Client: The target is a DUF1840 domain-containing protein from Rhodocyclales.

Target sequence: MIVTFNSSETGEVLMHAETARTLLQIVGKETTARGVFTQAEMLPAAARLQAAVDEARRLAAGEPAADDEEDKHKPPPVGLPQRAWPLIDMLQRTAGSGPEAHILWEARTDF

Starting minibinder: ESEDELLEELFEELRRAFRESKSPEEYVERAEKILRRYRMEVSEISIEFMKRYFEAGAPPDVIIVVRRVDQ

The two are predicted to dock like this:
Amino acid sequence: MIVTFNSSETGEVLMHAETARTLLQIVGKETTARGVFTQAEMLPAAARLQAAVDEARRLAAGEPAADDEEDKHKPPPVGLPQRAWPLIDMLQRTAGSGPEAHILWEARTDF
Amino acid sequence: ESEDELLEELFEELRRAFRESKSPEEYVERAEKILRRYRMEVSEISIEFMKRYFEAGAPPDVIIVVRRVDQ
């Protein structure tokens, strides 16, 4: 299932529902079929996502190399920094666009 | 249901283009053609994000697009 995020300011962000669930849970939103970020929520939400990204980077940097466990023969897993960036960018740019700023998401079902 | 199925199919096509492309520029070119069939275009931000995702070795599971508004 694909979740769509629409902004009054930026381009649309599309992602898998599992990814959207991870990001929305970090910011404390329910993963309903439809939802909203108000302007007042946008910068706090972006900050929470950025803090989670920074934490994920610290954990990855401190994680011991599992040499015998295929880390050298697999592509690095796509991490939270890459997956969160479009929503962080949307929140930050939309928050700065004026008092009518809004972000909506839509999915087929709750997720 | 049909929109969700179309978007799932879009992501499958983008993942194939990601695997087959040899450079970020090739990936963006292929992705633009795919997206156009879905009435979507890329902005400067979309292009930059696709290149960075490709360079990180990250298959596309998140994208930034602009939908074309048809009359």

Consultant: All structures and binding changes here are computed predictions, unconfirmed by measurement.

Client: In the first round, would L10F+P59E+R67H hurt binding?

Consultant: No, likely no real effect, so the starting design remains the parent. H67 loses the salt bridge to target E12, suggesting that it is dispensable. Position 10 only grazes target L14 either way, and 59 makes no lasting contact.

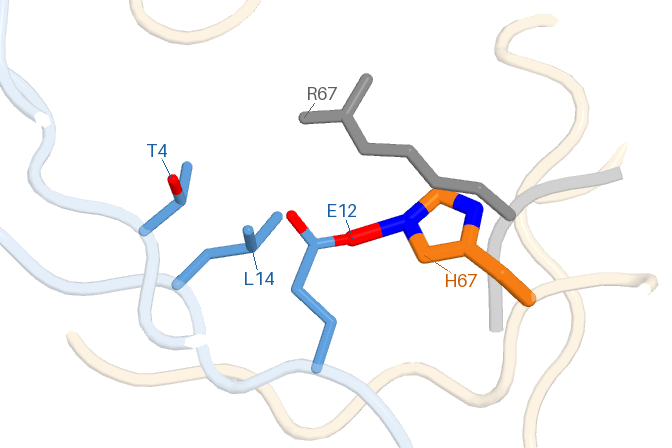
R67H near target T4, E12 and L14, with the old side chain gray, the new orange and target residues blue. Throughout, dashed lines are the polar contacts of just the one model drawn; the text counts only contacts that most of the models share.

Client: Is S2D a neutral change?

Consultant: Yes, it is predicted to be neutral. Neither side chain engages the target from this loop, and the parent stays.

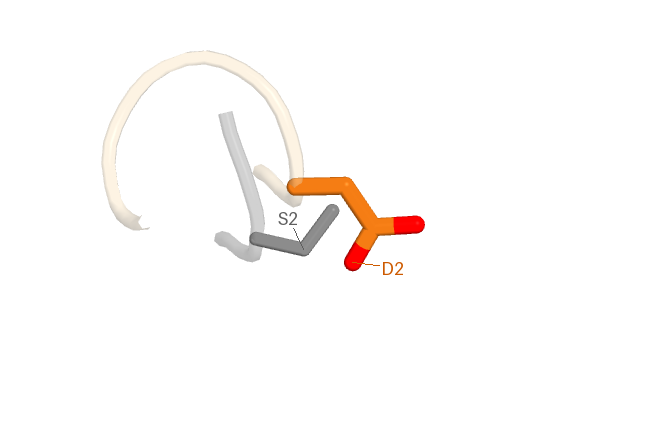
S2D, with no target residue close enough to show.

Client: Should D4M+I64L+R67K go into affinity maturation?

Consultant: No; it seems to undermine predicted binding. In the first helix, D4 lies against target M1 and R108 and hydrogen-bonds to the I2 backbone. Methionine trades these for target E106 and A107, while binder E8 loses its hold on M1 and I2. L64 still meets target W85 and P86, and K67 lacks the salt bridge. Loosening around the target's N-terminus may explain the decline.

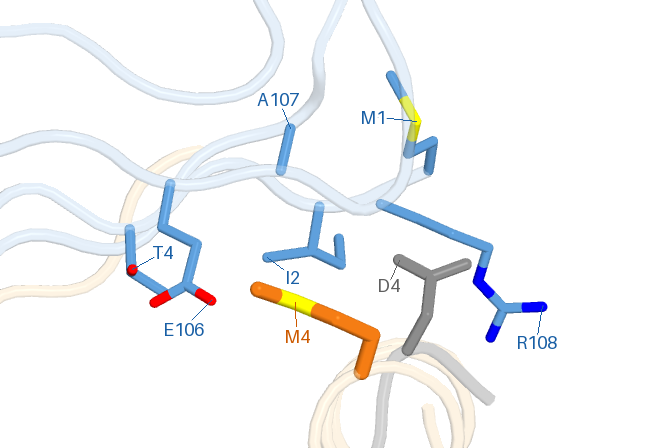
D4M near target M1, I2, T4 and E106 to R108.

Client: Would F11T+D61E+I63Y hurt?

Consultant: Yes, it's predicted to hurt badly, and no reliable bound structure emerges. In the parent, F11 covers target I2, L14 and H16. D61 and I63 make backbone hydrogen bonds with target H16 and L14, and D61 forms a salt bridge with R83. Threonine could leave that largely hydrophobic patch uncovered, but any of the three might be responsible.

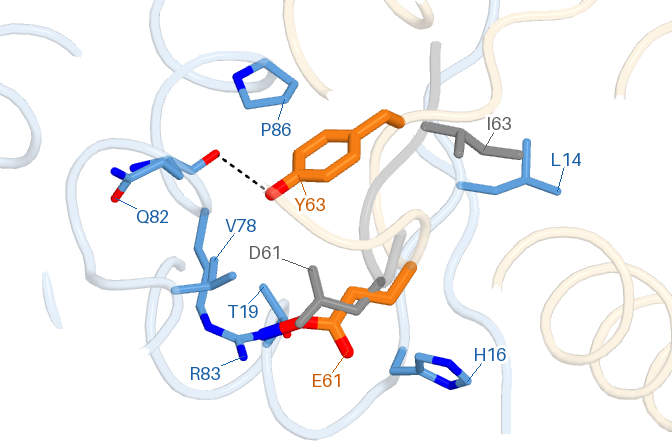
D61E and I63Y near target L14, H16 and R83.

Client: Is E8M+M40L+R67N neutral?

Consultant: No, it's predicted to be detrimental. M8 still touches target M1 and I2, but its side chain cannot replace glutamate's hydrogen bond to the M1 backbone. The shorter L40 hardly reaches target L14, and N67 swaps the salt bridge for a brush with target G11. These small losses may add up.

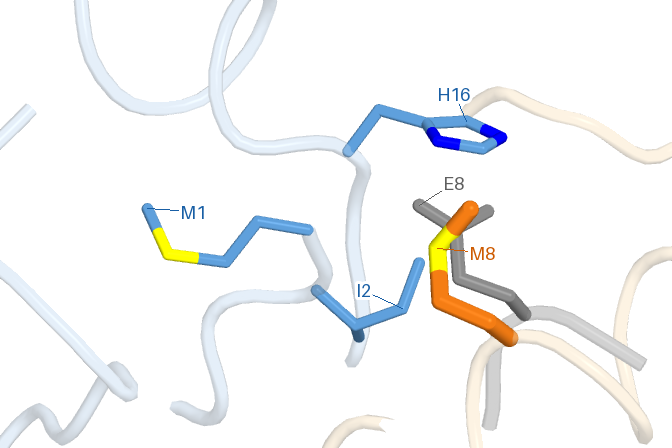
E8M beside target M1, I2 and H16.

Client: Should D4F+F11W+V62A go forward?

Consultant: No; predicted binding drops sharply. F4 lies on target E106 through R108, without aspartate's hydrogen bond. W11 keeps phenylalanine's partners, though perhaps with a poorer fit. On the binder's strand, A62 retains target M15 but loses R83 and P86, plausibly leaving a gap.

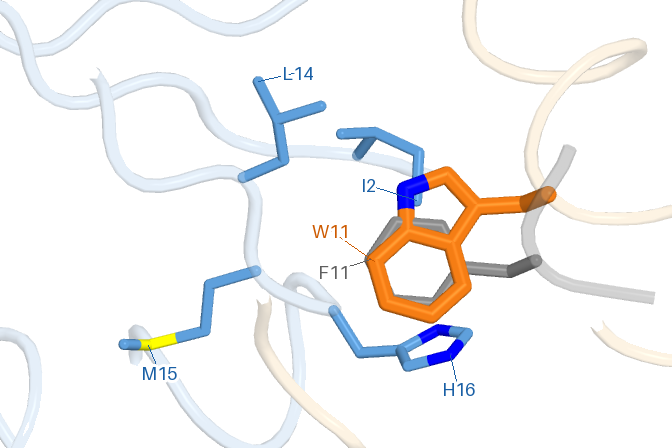
F11W against target I2, L14, M15 and H16.

Client: Would D4E+F49W+A58K hurt?

Consultant: Yes, it's predicted to hurt greatly. E4 keeps only target M1, and K58 leaves target V78 to graze P77. W49, in the third helix, adds target Q82 to W85 and P86. Meanwhile binder D61 loses its backbone bond to target H16, and V62 loses M15 and R83. The bulkier ring may push the strand out of place, though it isn't tested alone.

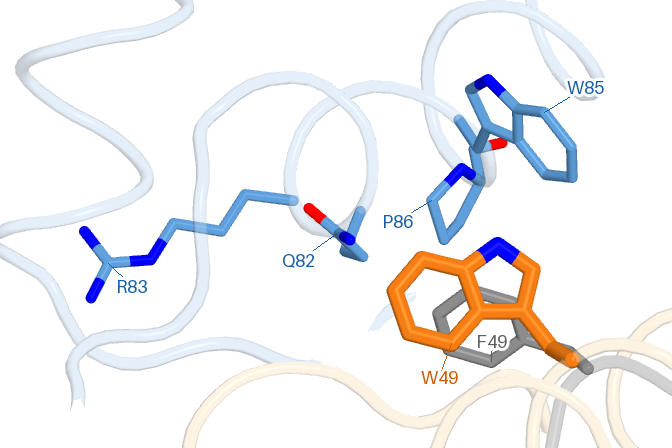
F49W beside target Q82, R83, W85 and P86.

Client: Is E8S+F11H+G57A neutral?

Consultant: No, it's strongly detrimental in the prediction, with no dependable placement on the target. Serine is probably too short to reach target M1, and histidine is more polar than the ring covering target I2 and L14. G57 has no steady contact to lose, though alanine could strain its loop.

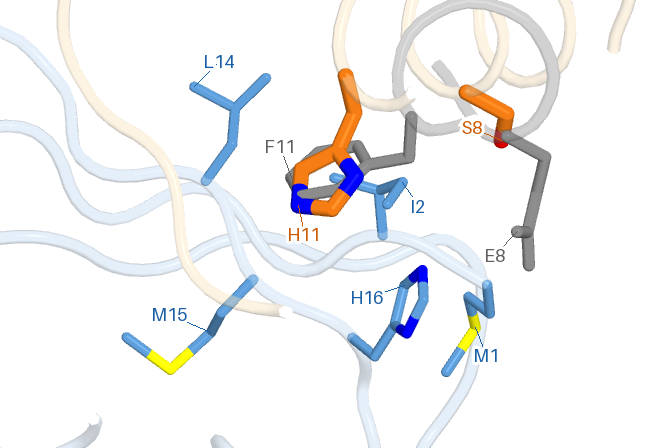
F11H and E8S near target M1, I2 and L14 to H16.

Client: Should F11K+F49E+I63F go into maturation?

Consultant: No; expected binding falls steeply, and the binder's position becomes uncertain. Charges replace the rings resting on target I2 and L14 and on W85 and P86, and burying unpaired charges is costly. The larger F63 might also crowd target L14.

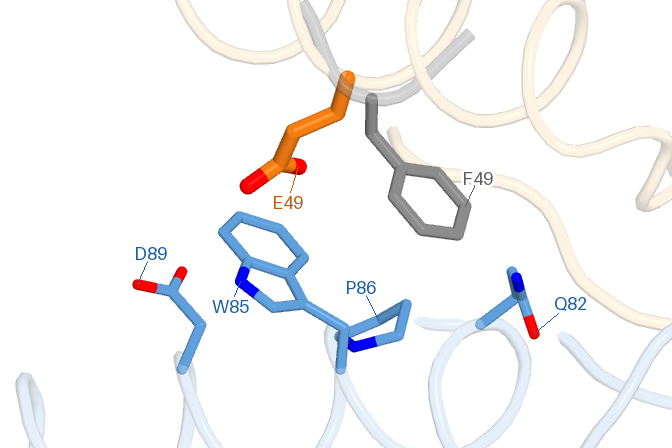
F49E, overlaid on the parent's pose, near target Q82, W85, P86 and D89.

Client: Would I45R hurt?

Consultant: Yes, it's predicted to hurt. I45, in the third helix, rests on target W85. Arginine instead forms a salt bridge with target D89 but comes close to the positive R93, and binder I64 also loses W85. Hydrophobic cover for that tryptophan seems worth more than the new charge pair.

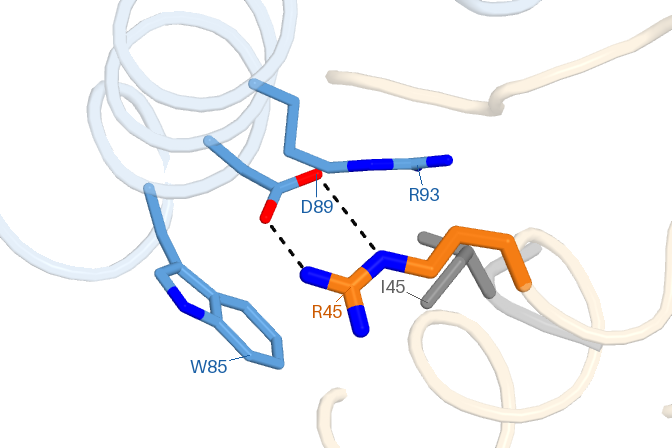
R45 replacing isoleucine (I45R) near target W85, D89 and R93.

Client: Is D70G neutral?

Consultant: Yes, neutral by prediction. This position in the binder's tail has no steady contact before or after.

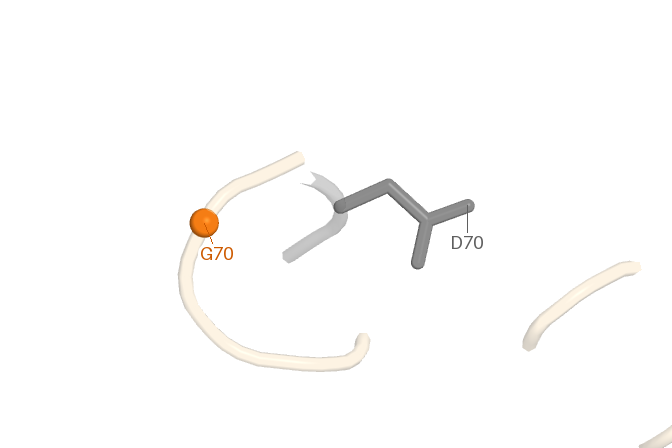
D70G, with the old binder overlaid on the new pose and no target residue nearby.

Client: Should R67Q go forward?

Consultant: It's optional; predicted binding seems unaffected, so the parent keeps arginine. This mutation removes the salt bridge to target E12 on its own, supporting the idea that the pair adds little.

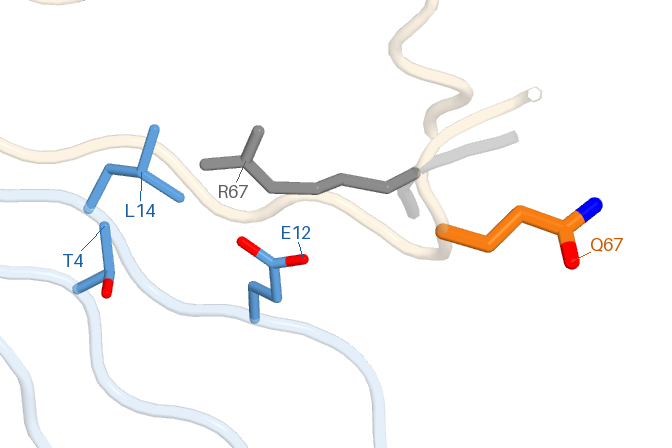
R67Q near target T4, E12 and L14.

Client: Would E1A+Y53F+D61Y hurt?

Consultant: Yes, it's expected to hurt. Y61 touches target V78 but gives up both the H16 backbone bond and the R83 salt bridge, the likeliest cost. F53 keeps target Q82 and exchanges V78 for P86, while position 1 only skims target R108 either way.

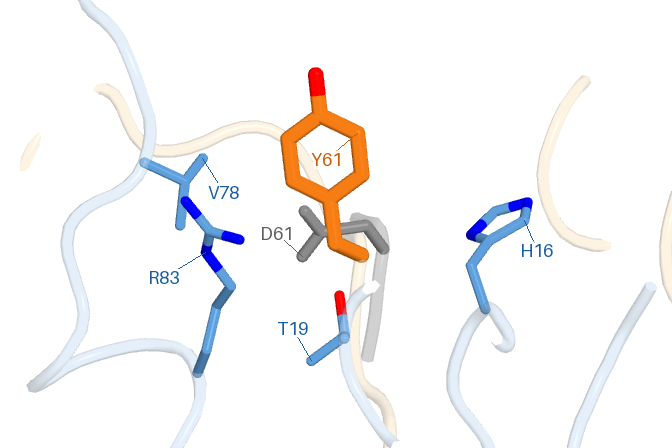
D61Y among target H16, T19, V78 and R83.

Client: Is D4W+F18W+Y53T neutral?

Consultant: No, it's predicted to be beneficial, and it becomes the parent. W4 spreads over target E106, A107 and R108. W18, like F18, makes no steady contact. T53 drops tyrosine's contacts with target V78 and Q82, while binder A56 gains Q82 and F11 gains target M15. The broad indole may help, or the smaller threonine may let the binder settle closer. Since M4 and F4 reach the same patch in poorer variants, that contact alone doesn't establish the cause.

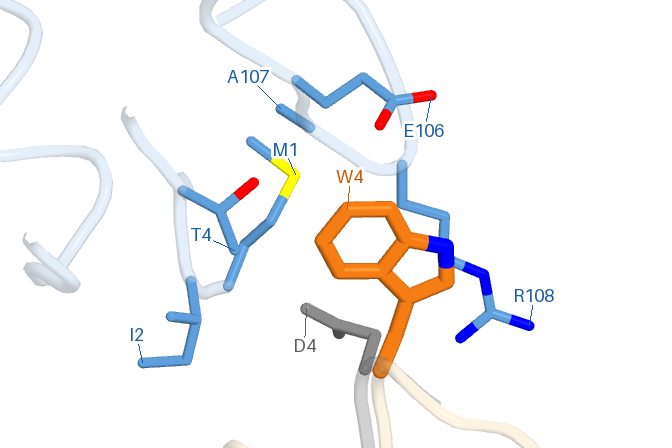
D4W near target M1, I2, T4 and E106 to R108.

Client: Should I63L join that parent?

Consultant: It's optional; computed binding is about the same, so isoleucine stays. Leucine stops packing against target L14 but keeps the backbone hydrogen bond to it. Binder L7 picks up L14, perhaps compensating, and binder R68 takes over the salt bridge to target E12.

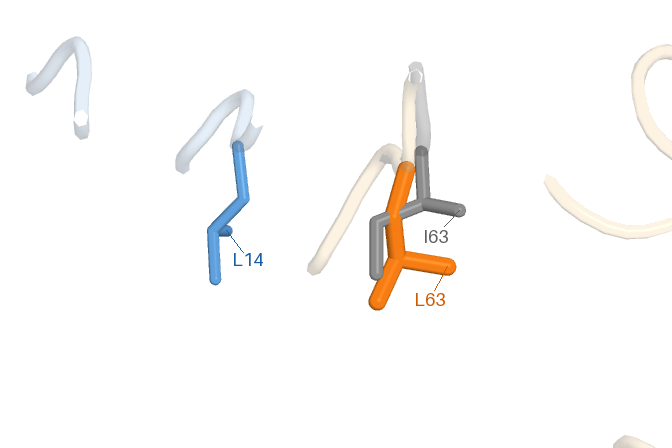
I63L beside target L14.

Client: Would I63P hurt?

Consultant: Yes, it's predicted to hurt severely. Proline has no backbone NH to donate, and the binder shifts: P63 faces target M15, T19, R83 and P86, while binder I64 takes over the bond to L14. Binder F11 loses M15, and F49 loses P86. Set beside leucine, this suggests that strand alignment matters more here than the exact side chain.

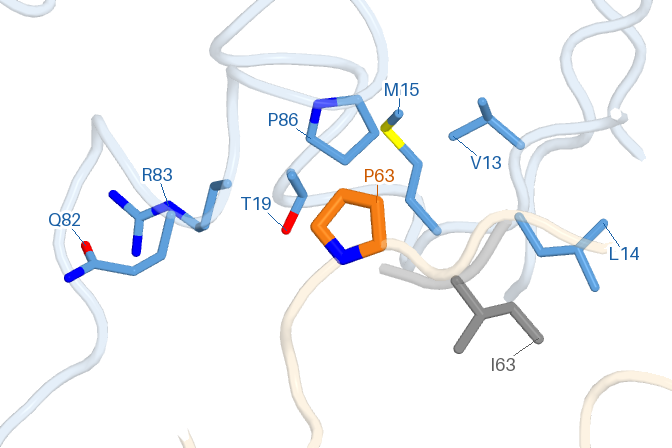
I63P among target V13 to M15, T19, Q82, R83 and P86.

Client: Is A58L neutral?

Consultant: No, it's beneficial in the prediction and is kept. In the current parent, this loop alanine touches target Q82. Leucine holds Q82 and also reaches G79, although binder A56 loses Q82. A larger hydrophobic side chain probably fills the space beside that glycine. The earlier K58 makes neither contact, though it comes with other mutations.

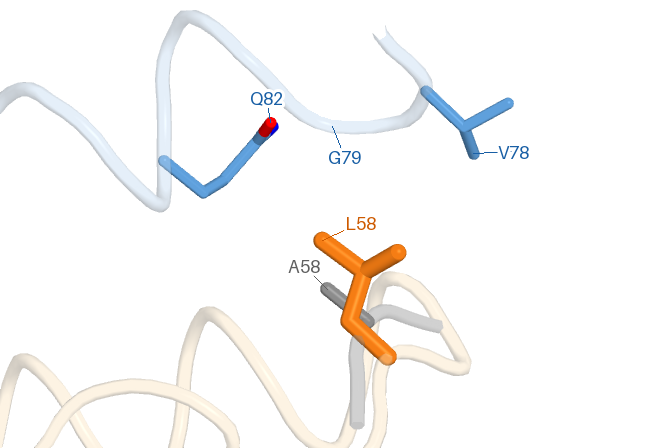
A58L near target V78, G79 and Q82.

Client: Which design is best overall?

Consultant: The one carrying D4W+F18W+Y53T+A58L. It is predicted to bind far better than the start, with a confidently modelled interface in which T53 now touches target Q82.

Final sequence: ESEWELLEELFEELRRAWRESKSPEEYVERAEKILRRYRMEVSEISIEFMKRTFEAGLPPDVIIVVRRVDQ

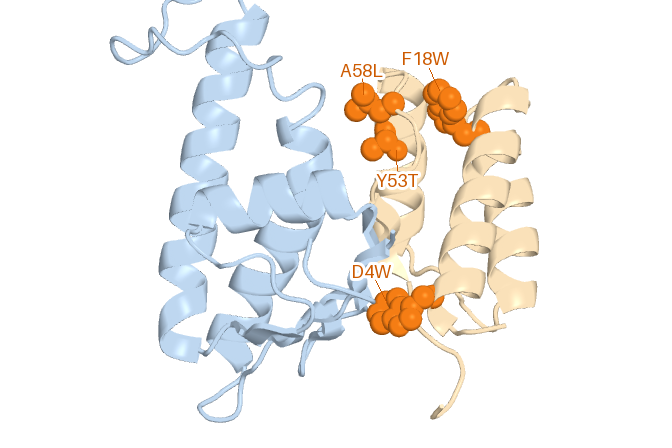
The final complex, with the target pale blue, the binder pale orange and the changed side chains as orange spheres.

Client: What does this target want from a binder?

Consultant: The predictions favor a strand paired along the target's edge, with binder D61, I63 and V65 making backbone bonds to target H16, L14 and E12. They favor aspartate at 61, facing target R83, and isoleucine or leucine at 63.

Hydrophobic side chains flank that strand. Binder L7, F11 and M40 cover the patch around target I2 and L14, while I45, F49, V62 and I64 cover the one around W85 and P86. At the edges, the predictions favor leucine at 58, against target G79 and Q82, and keeping E8 for its bond to target M1. Tryptophan at 4 is supported only together with W18 and T53. Binder positions 2, 67 and 70 look tolerant.

The clearest things to avoid are proline at 63 and arginine at 45. Every variant replacing F11, F49, D61 or V62 also has weaker predicted binding, though always alongside other mutations, so those residues are safest left alone.